Client: A phenylalanine sits on one strand of my target, flanked by charged residues. The protein is small ribosomal subunit protein uS17, and I have a 91-residue minibinder for that surface.

The target sequence is: MTDKIRTLQGRVVSDKMEKSIVVAIERFVKHPIYGKFIKRTTKMHVHDENNECGIGDVVEIRECRPLSKTKSWTLVRVVEKAVL

The starting design is: SDYFIEFVRNLLEDLSREKLEEFRDILREAFRRAERDPKRAMDIYSRAIEEASRRLGLSEDQLNNIFYQIYKRERNYYKALSIVEELIAQQ

Consultant: Every structure and outcome we discuss is computed, and none is measured. That phenylalanine is the target's Phe28. In the starting design, the binder's third and fourth helices gather around it, while the first lies against the target's Lys4, Leu8 and Gln9. Each step is compared with the template, meaning the best design so far.

Client: Would valine in place of Ile49 help or hurt the interaction with the target?

Consultant: Hurt, by prediction. Ile49, on the third helix, rests against the target's Phe28. Valine is one carbon smaller and may fill that space less well, but the variant has no reliable docked arrangement to confirm this.

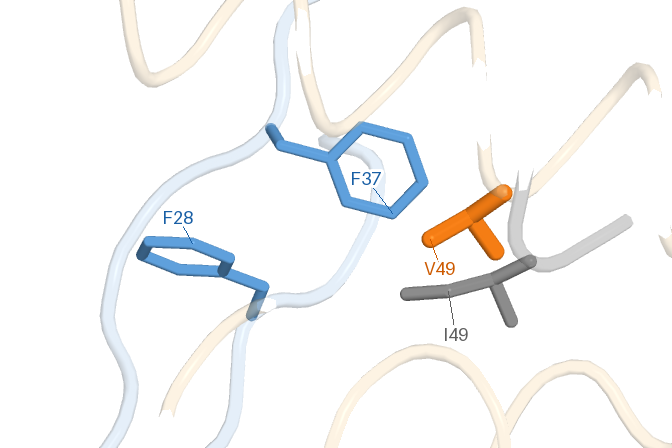
Valine in place of Ile49 near the target's Phe28 and Phe37, with the old side chain gray, the new one orange and target residues blue. Only one of the repeated predictions is pictured each time, with dashes for its possible hydrogen bonds; the description keeps to bonds found in a majority of the models.

Client: Tell me if glutamate in place of Gln62 compromises binding.

Consultant: Yes, predicted binding is compromised. Gln62, on the fourth helix, lies against the target's Arg6 and hydrogen-bonds to the backbone of Thr7. The variant's placement is uncertain. Glutamate has a similar shape but cannot donate a hydrogen bond, which may be what that backbone needs.

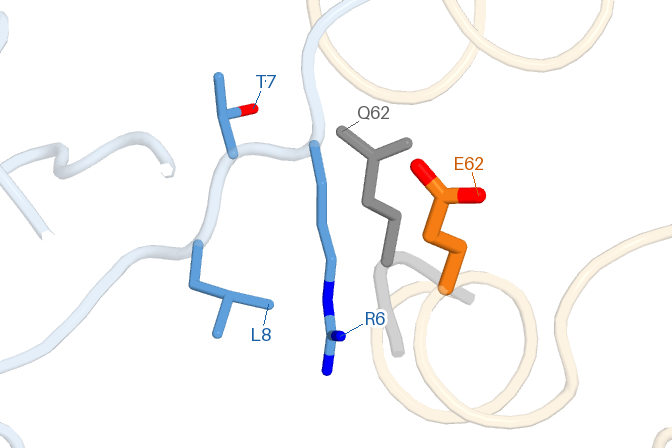
Glutamate in place of Gln62, with the target's Arg6, Thr7 and Leu8.

Client: How would you describe the impact of valine in place of both Met42 and Ile49?

Consultant: Negative, the predictions suggest. Met42, on the third helix, touches the target's Phe28, Ile38 and Lys39, so both mutations shorten side chains around Phe28. No dependable complex emerges, and since Val49 already does worse alone, I can't blame Val42.

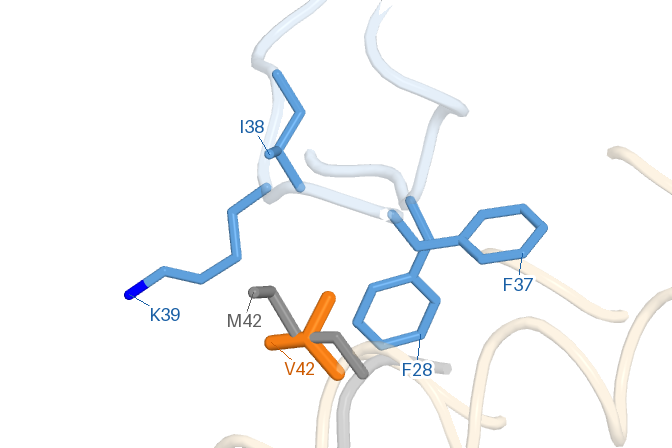
Valine in place of Met42, with the target's Phe28, Phe37, Ile38 and Lys39.

Client: Would tryptophan in place of Phe67, with asparagine in place of Tyr68, help or hurt?

Consultant: The pair is predicted to hurt. On the fourth helix, Phe67 only grazes the target's Phe28, whereas Tyr68 spreads across Glu26, Arg27, Phe28 and Lys39. Losing that broad ring is a plausible cause, though the mutations come together and their new contacts are unresolved.

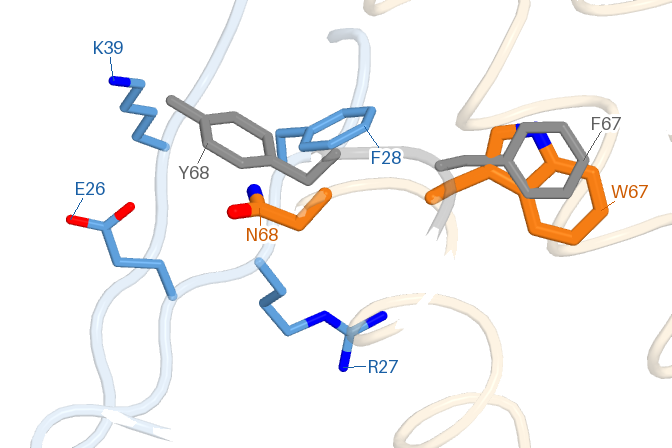
Asparagine in place of Tyr68 and tryptophan in place of Phe67, with the target's Glu26, Arg27, Phe28 and Lys39.

Client: Tell me if glutamine in place of Glu6 compromises binding.

Consultant: No, predicted binding is about the same. Neither side chain at this first-helix position keeps a lasting contact with the target, so removing the charge probably matters little. The starting design remains the template.

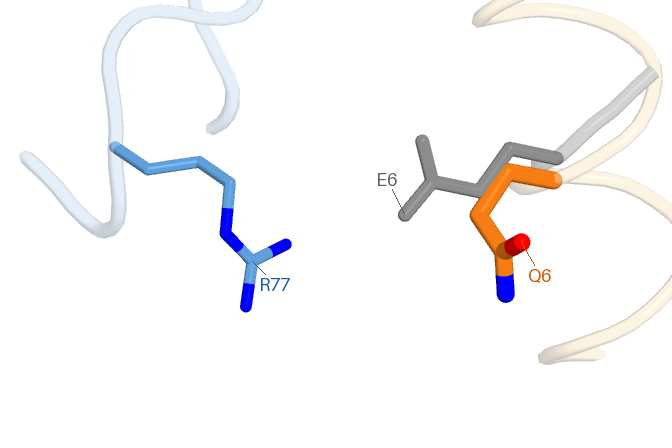
Glutamine in place of Glu6, with the target's Arg77.

Client: What is the impact of glycine in place of Asn64?

Consultant: Most likely negative, as modelled. Asn64, on the fourth helix, sits against the target's Arg27 and Phe28 and hydrogen-bonds to the Phe28 backbone. The variant finds no clear position. Glycine removes the side chain and can loosen a helix, and either effect could contribute.

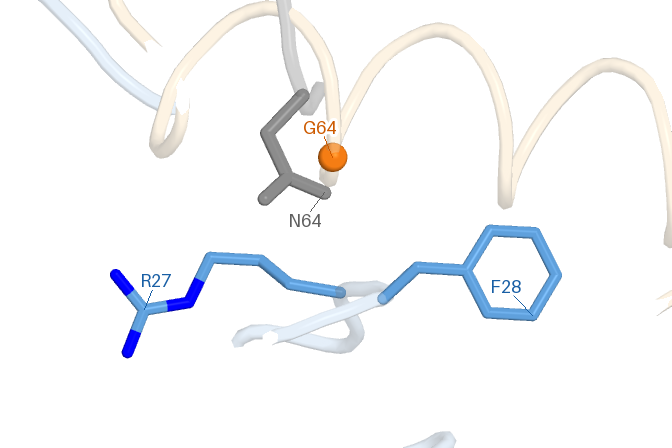
Glycine in place of Asn64, with the target's Arg27 and Phe28.

Client: Would glycine in place of Ser46, with valine in place of Ile49, help or hurt?

Consultant: Help, by prediction, and both enter the template. Ser46 leans on the target's Phe37 and Ile49 on Phe28, while their replacements only brush those rings. Nearby, the binder's Asp43 gains a hydrogen bond to the Phe37 backbone, its Arg47 meets that ring, and its Glu50 forms a salt bridge with the target's Lys30. Some contacts with the target's Leu8, Gln9 and Phe28 are lost. Since Val49 alone does worse, glycine appears to make the difference, perhaps by letting the third helix settle differently against Phe37.

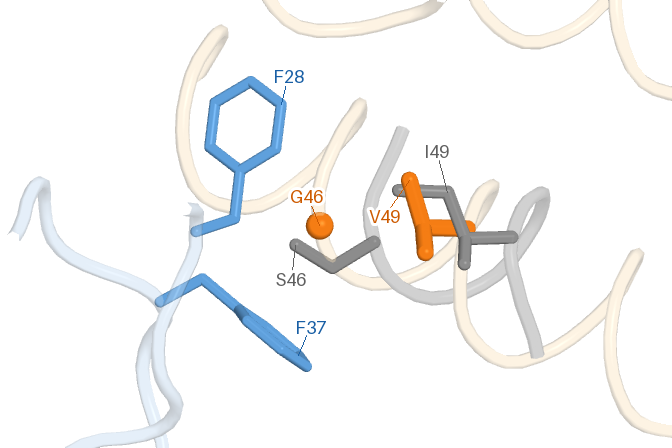
Glycine in place of Ser46 and valine in place of Ile49, with the target's Phe28 and Phe37.

Client: Tell me if glutamate in place of Gln62, plus glycine in place of Asn64, compromises binding.

Consultant: Yes, it is expected to. In the template, Gln62 bonds to the target's backbone at Thr7, and Asn64 at Glu26 and Phe28. The variant cannot be placed reliably. Each mutation also does worse alone, consistent with both amides helping to anchor the helix.

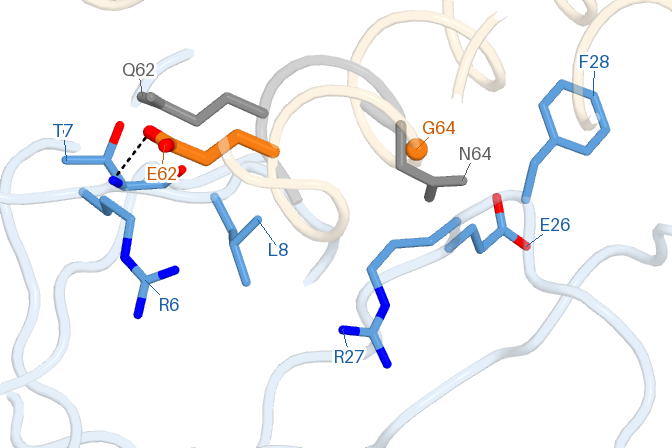
Glutamate in place of Gln62 and glycine in place of Asn64, with the target's Arg6 to Leu8 and Glu26 to Phe28.

Client: How would you describe the impact of valine in place of Asp61, with aspartate in place of Asn65?

Consultant: Negative, in the prediction. On the fourth helix, Asp61 touches the target's Leu8 and pairs with Arg27, while Asn65 hydrogen-bonds to the target's Gln9 backbone. Valine cannot form a salt bridge, and aspartate lacks the amide's donor group. Either might matter, and there is no trustworthy complex to inspect.

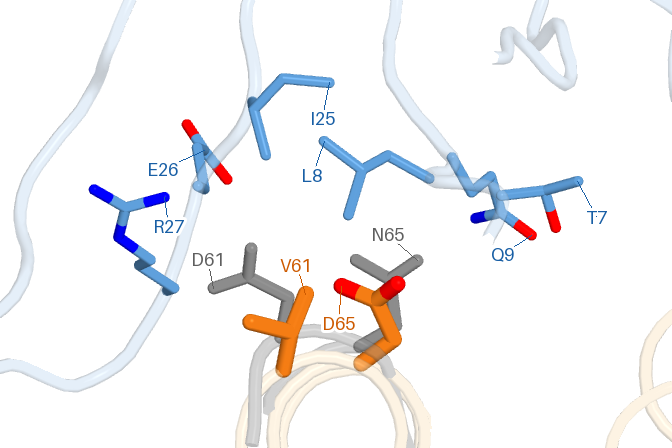
Aspartate in place of Asn65 and valine in place of Asp61, with target residues including Leu8, Gln9 and Arg27.

Client: Would aspartate in place of Glu50, with glutamate in place of Gln62, help or hurt?

Consultant: Hurt, by a large predicted margin, with the docking left uncertain. Glu50 reaches the target's Lys30 and Phe37, and aspartate is shorter. Glu62 again puts the bond to the target's Thr7 backbone at risk. The effects may add up, but this step doesn't separate them.

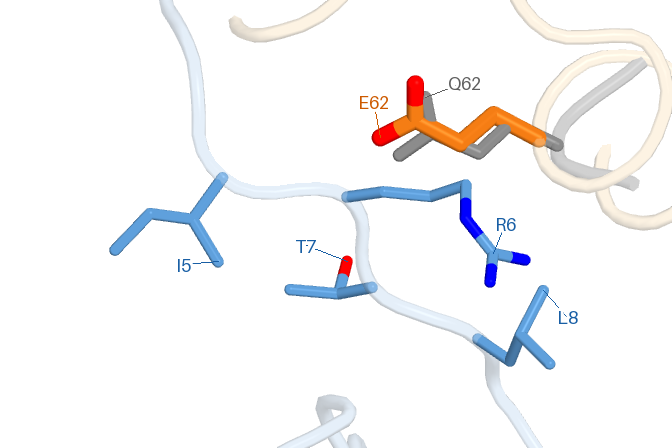
Glutamate in place of Gln62, with the target's Ile5, Arg6, Thr7 and Leu8.

Client: Tell me if lysine in place of Tyr68 compromises binding.

Consultant: Yes, predicted binding is severely compromised. Tyr68 covers the target's Glu26, Phe28 and Lys39, and the variant has no convincing fit. Lysine could in principle pair with Glu26, but a flexible, charged chain is probably a poor substitute for a flat ring, especially beside Lys39.

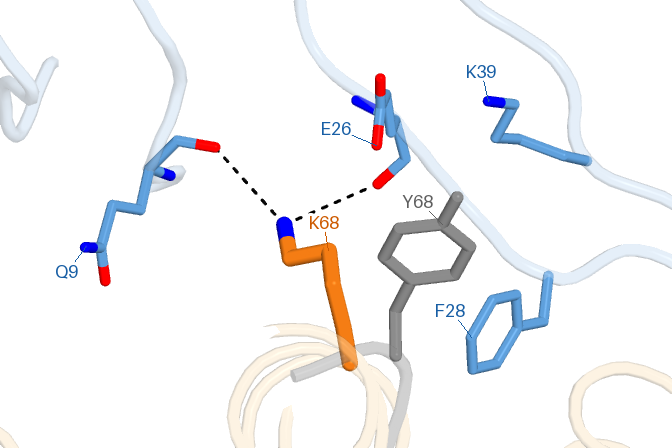
Lysine in place of Tyr68, with the target's Gln9, Glu26, Phe28 and Lys39.

Client: How would you describe the impact of tryptophan in place of Glu50?

Consultant: Positive, as computed, so it joins the template. The salt bridge to the target's Lys30 goes, and the tryptophan only skims Phe37. On the fourth helix, Asn65 gains packing and Gln69 a hydrogen bond, both with the target's Gln9. The salt bridge seems dispensable, but the local contacts don't explain the gain.

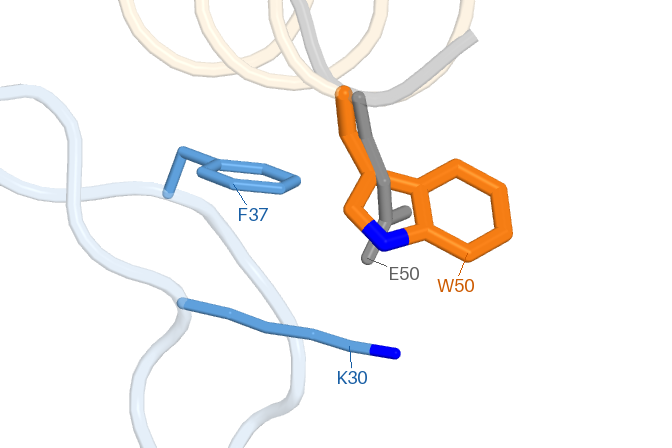
Tryptophan in place of Glu50, with the target's Lys30 and Phe37.

Client: Would isoleucine in place of Asn64 help or hurt?

Consultant: It is predicted to hurt badly. Asn64 lies against the target's Arg27 and bonds to the backbone of Glu26 and Phe28. Isoleucine's side chain cannot make those bonds, and the variant lacks a settled position. With glycine also doing worse, I infer that this spot needs the polar amide more than bulk.

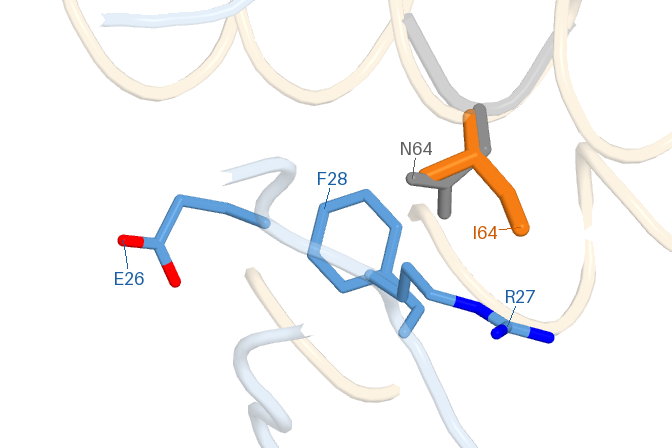
Isoleucine in place of Asn64, laid onto the earlier design's pose, with the target's Glu26, Arg27 and Phe28.

Client: Tell me if valine in place of Asn10 compromises binding.

Consultant: Yes, modelled binding is weaker. Asn10, on the first helix, has only a glancing contact with the target's Lys4, and valine holds none consistently. So small a loss explains little, though valine's modest tendency to form helices may play a part.

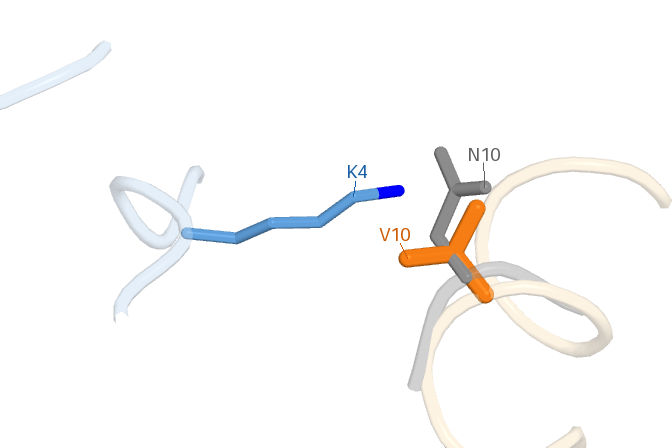
Valine in place of Asn10, with the target's Lys4.

Client: What impact does glutamate in place of Asp43 have?

Consultant: A negative one, by prediction. Asp43, on the third helix, rests on the target's Lys36 and bonds to the Phe37 backbone. Glutamate hardly engages either, although the binder's Ser59 gains a hydrogen bond to the target's Arg6. The charge is unchanged, so the extra length probably spoils the geometry.

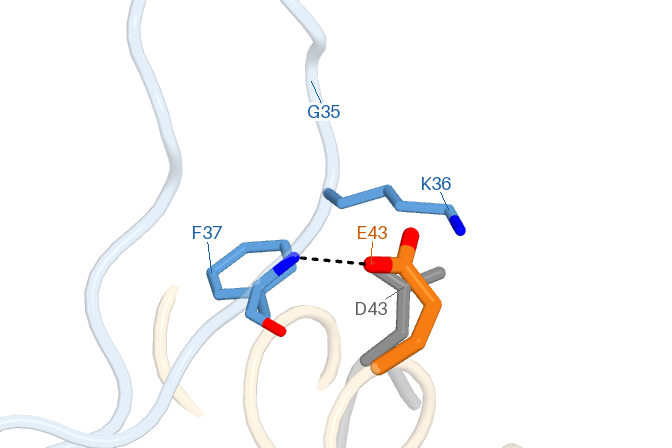
Glutamate in place of Asp43, with the target's Gly35, Lys36 and Phe37.

Client: Would tryptophan in place of Tyr3, with lysine in place of Tyr68, help or hurt?

Consultant: Hurt, and the expected loss is large. Tyr3, on the first helix, meets the target's Arg77 and Val79, while Tyr68 still covers its Glu26, Phe28 and Lys39. The new contacts can't be assigned. Lys68 causes a large drop alone, so this step says little about Trp3.

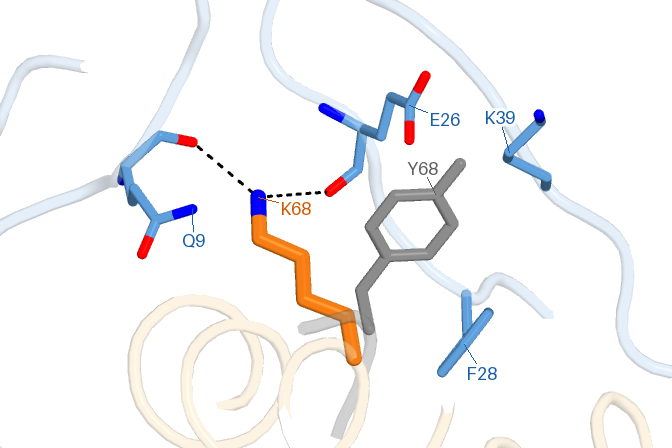
Lysine in place of Tyr68, shown with the target's Gln9, Glu26, Phe28 and Lys39.

Client: Tell me if valine in place of Met42, now on its own, compromises binding.

Consultant: It doesn't; it strengthens predicted binding and is carried forward. Met42 here touches the target's Phe28 and Lys39. Valine keeps both and adds Ile38, and the binder's Tyr71 gains contact with Lys39. A compact side chain may suit this template, which has Gly46 and Trp50, unlike the earlier double-valine variant.

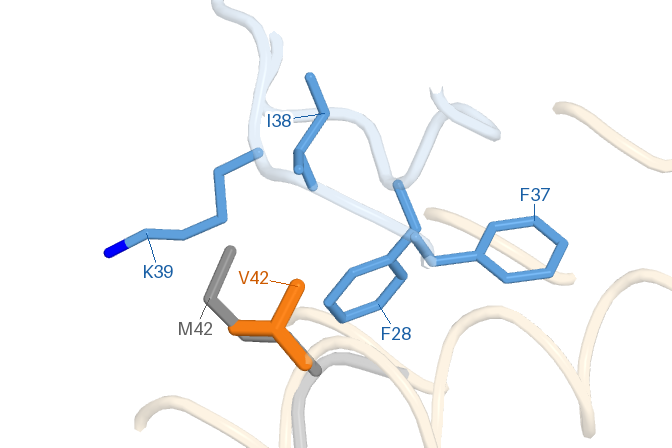
Valine in place of Met42, shown with the target's Phe28, Phe37, Ile38 and Lys39.

Client: How would you describe the impact of tryptophan in place of Ser59?

Consultant: Positive, the predictions suggest, and the template takes it up. Ser59, in the loop before the fourth helix, touches the target's Arg6. Tryptophan reaches Ile5 as well, plausibly burying more surface. The binder's Tyr3 also trades contact with the target's Arg77 for hydrogen bonds to Gln9 and Glu60, while the binder's Val42 and Asn65 lose some packing.

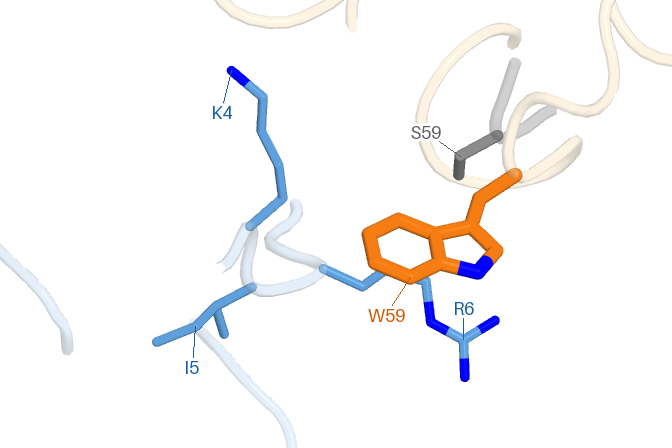
Tryptophan in place of Ser59, with the target's Lys4, Ile5 and Arg6.

Client: Would glutamine in place of Phe7, with methionine in place of Phe67, help or hurt?

Consultant: Hurt, as modelled. Phe7, on the first helix, lies against the target's Gln9, and glutamine loses that contact. Methionine, like Phe67, only grazes the target's Phe28. The binder's Gln62 and Gln69 gain hydrogen bonds, but its Asn64 loses a backbone-to-backbone bond with Phe28. Removing either ring could be responsible.

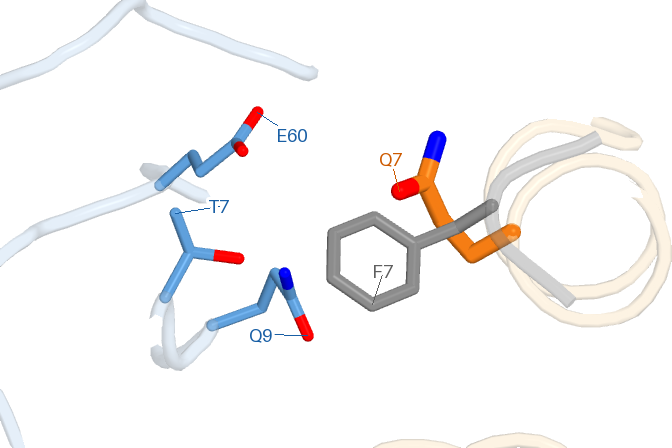
Glutamine in place of Phe7, with the target's Thr7, Gln9 and Glu60.

Client: Which design ranks highest overall?

Consultant: The template carrying Val42, Gly46, Val49, Trp50 and Trp59. It is predicted to bind far better than the start, and its interface is modelled with confidence.

Its sequence is: SDYFIEFVRNLLEDLSREKLEEFRDILREAFRRAERDPKRAVDIYGRAVWEASRRLGLWEDQLNNIFYQIYKRERNYYKALSIVEELIAQQ

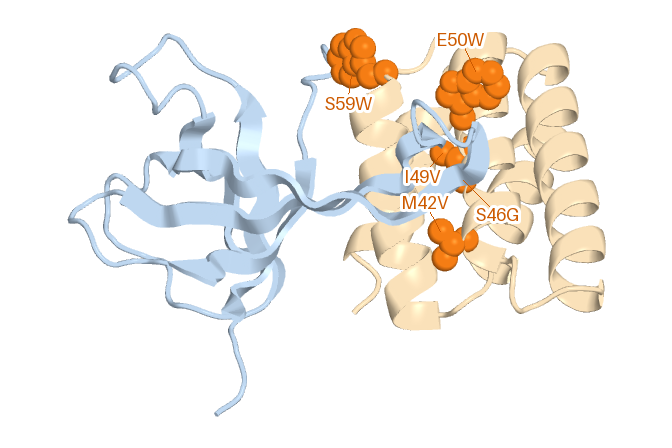
The whole final complex, with the target pale blue, the binder pale orange and side chains that differ from the start as orange spheres.

Client: So what does this target want from a binder?

Consultant: The predictions favor aromatic and nonpolar side chains around the target's Phe28: the binder's Tyr68, with Tyr45, Tyr71 and a compact Val42. They also favor polar groups that reach the target's backbone, namely amides at binder positions 62 and 64, probably at 65 too, and a short aspartate at 43.

Toward the edges, they favor tryptophan at 59, against the target's Ile5 and Arg6, and at 50, beside its Phe37, with a tiny glycine at 46. The binder's Tyr3 and Phe7 cover the target's Gln9, though neither is tested alone.

They argue against lysine at binder position 68, glycine or isoleucine at 64, glutamate at 62 or 43, valine at 10, and valine at 49 without Gly46. Although this surface is rich in positive charge, the predictions seem to reward shape and backbone hydrogen bonding more than added negative charge.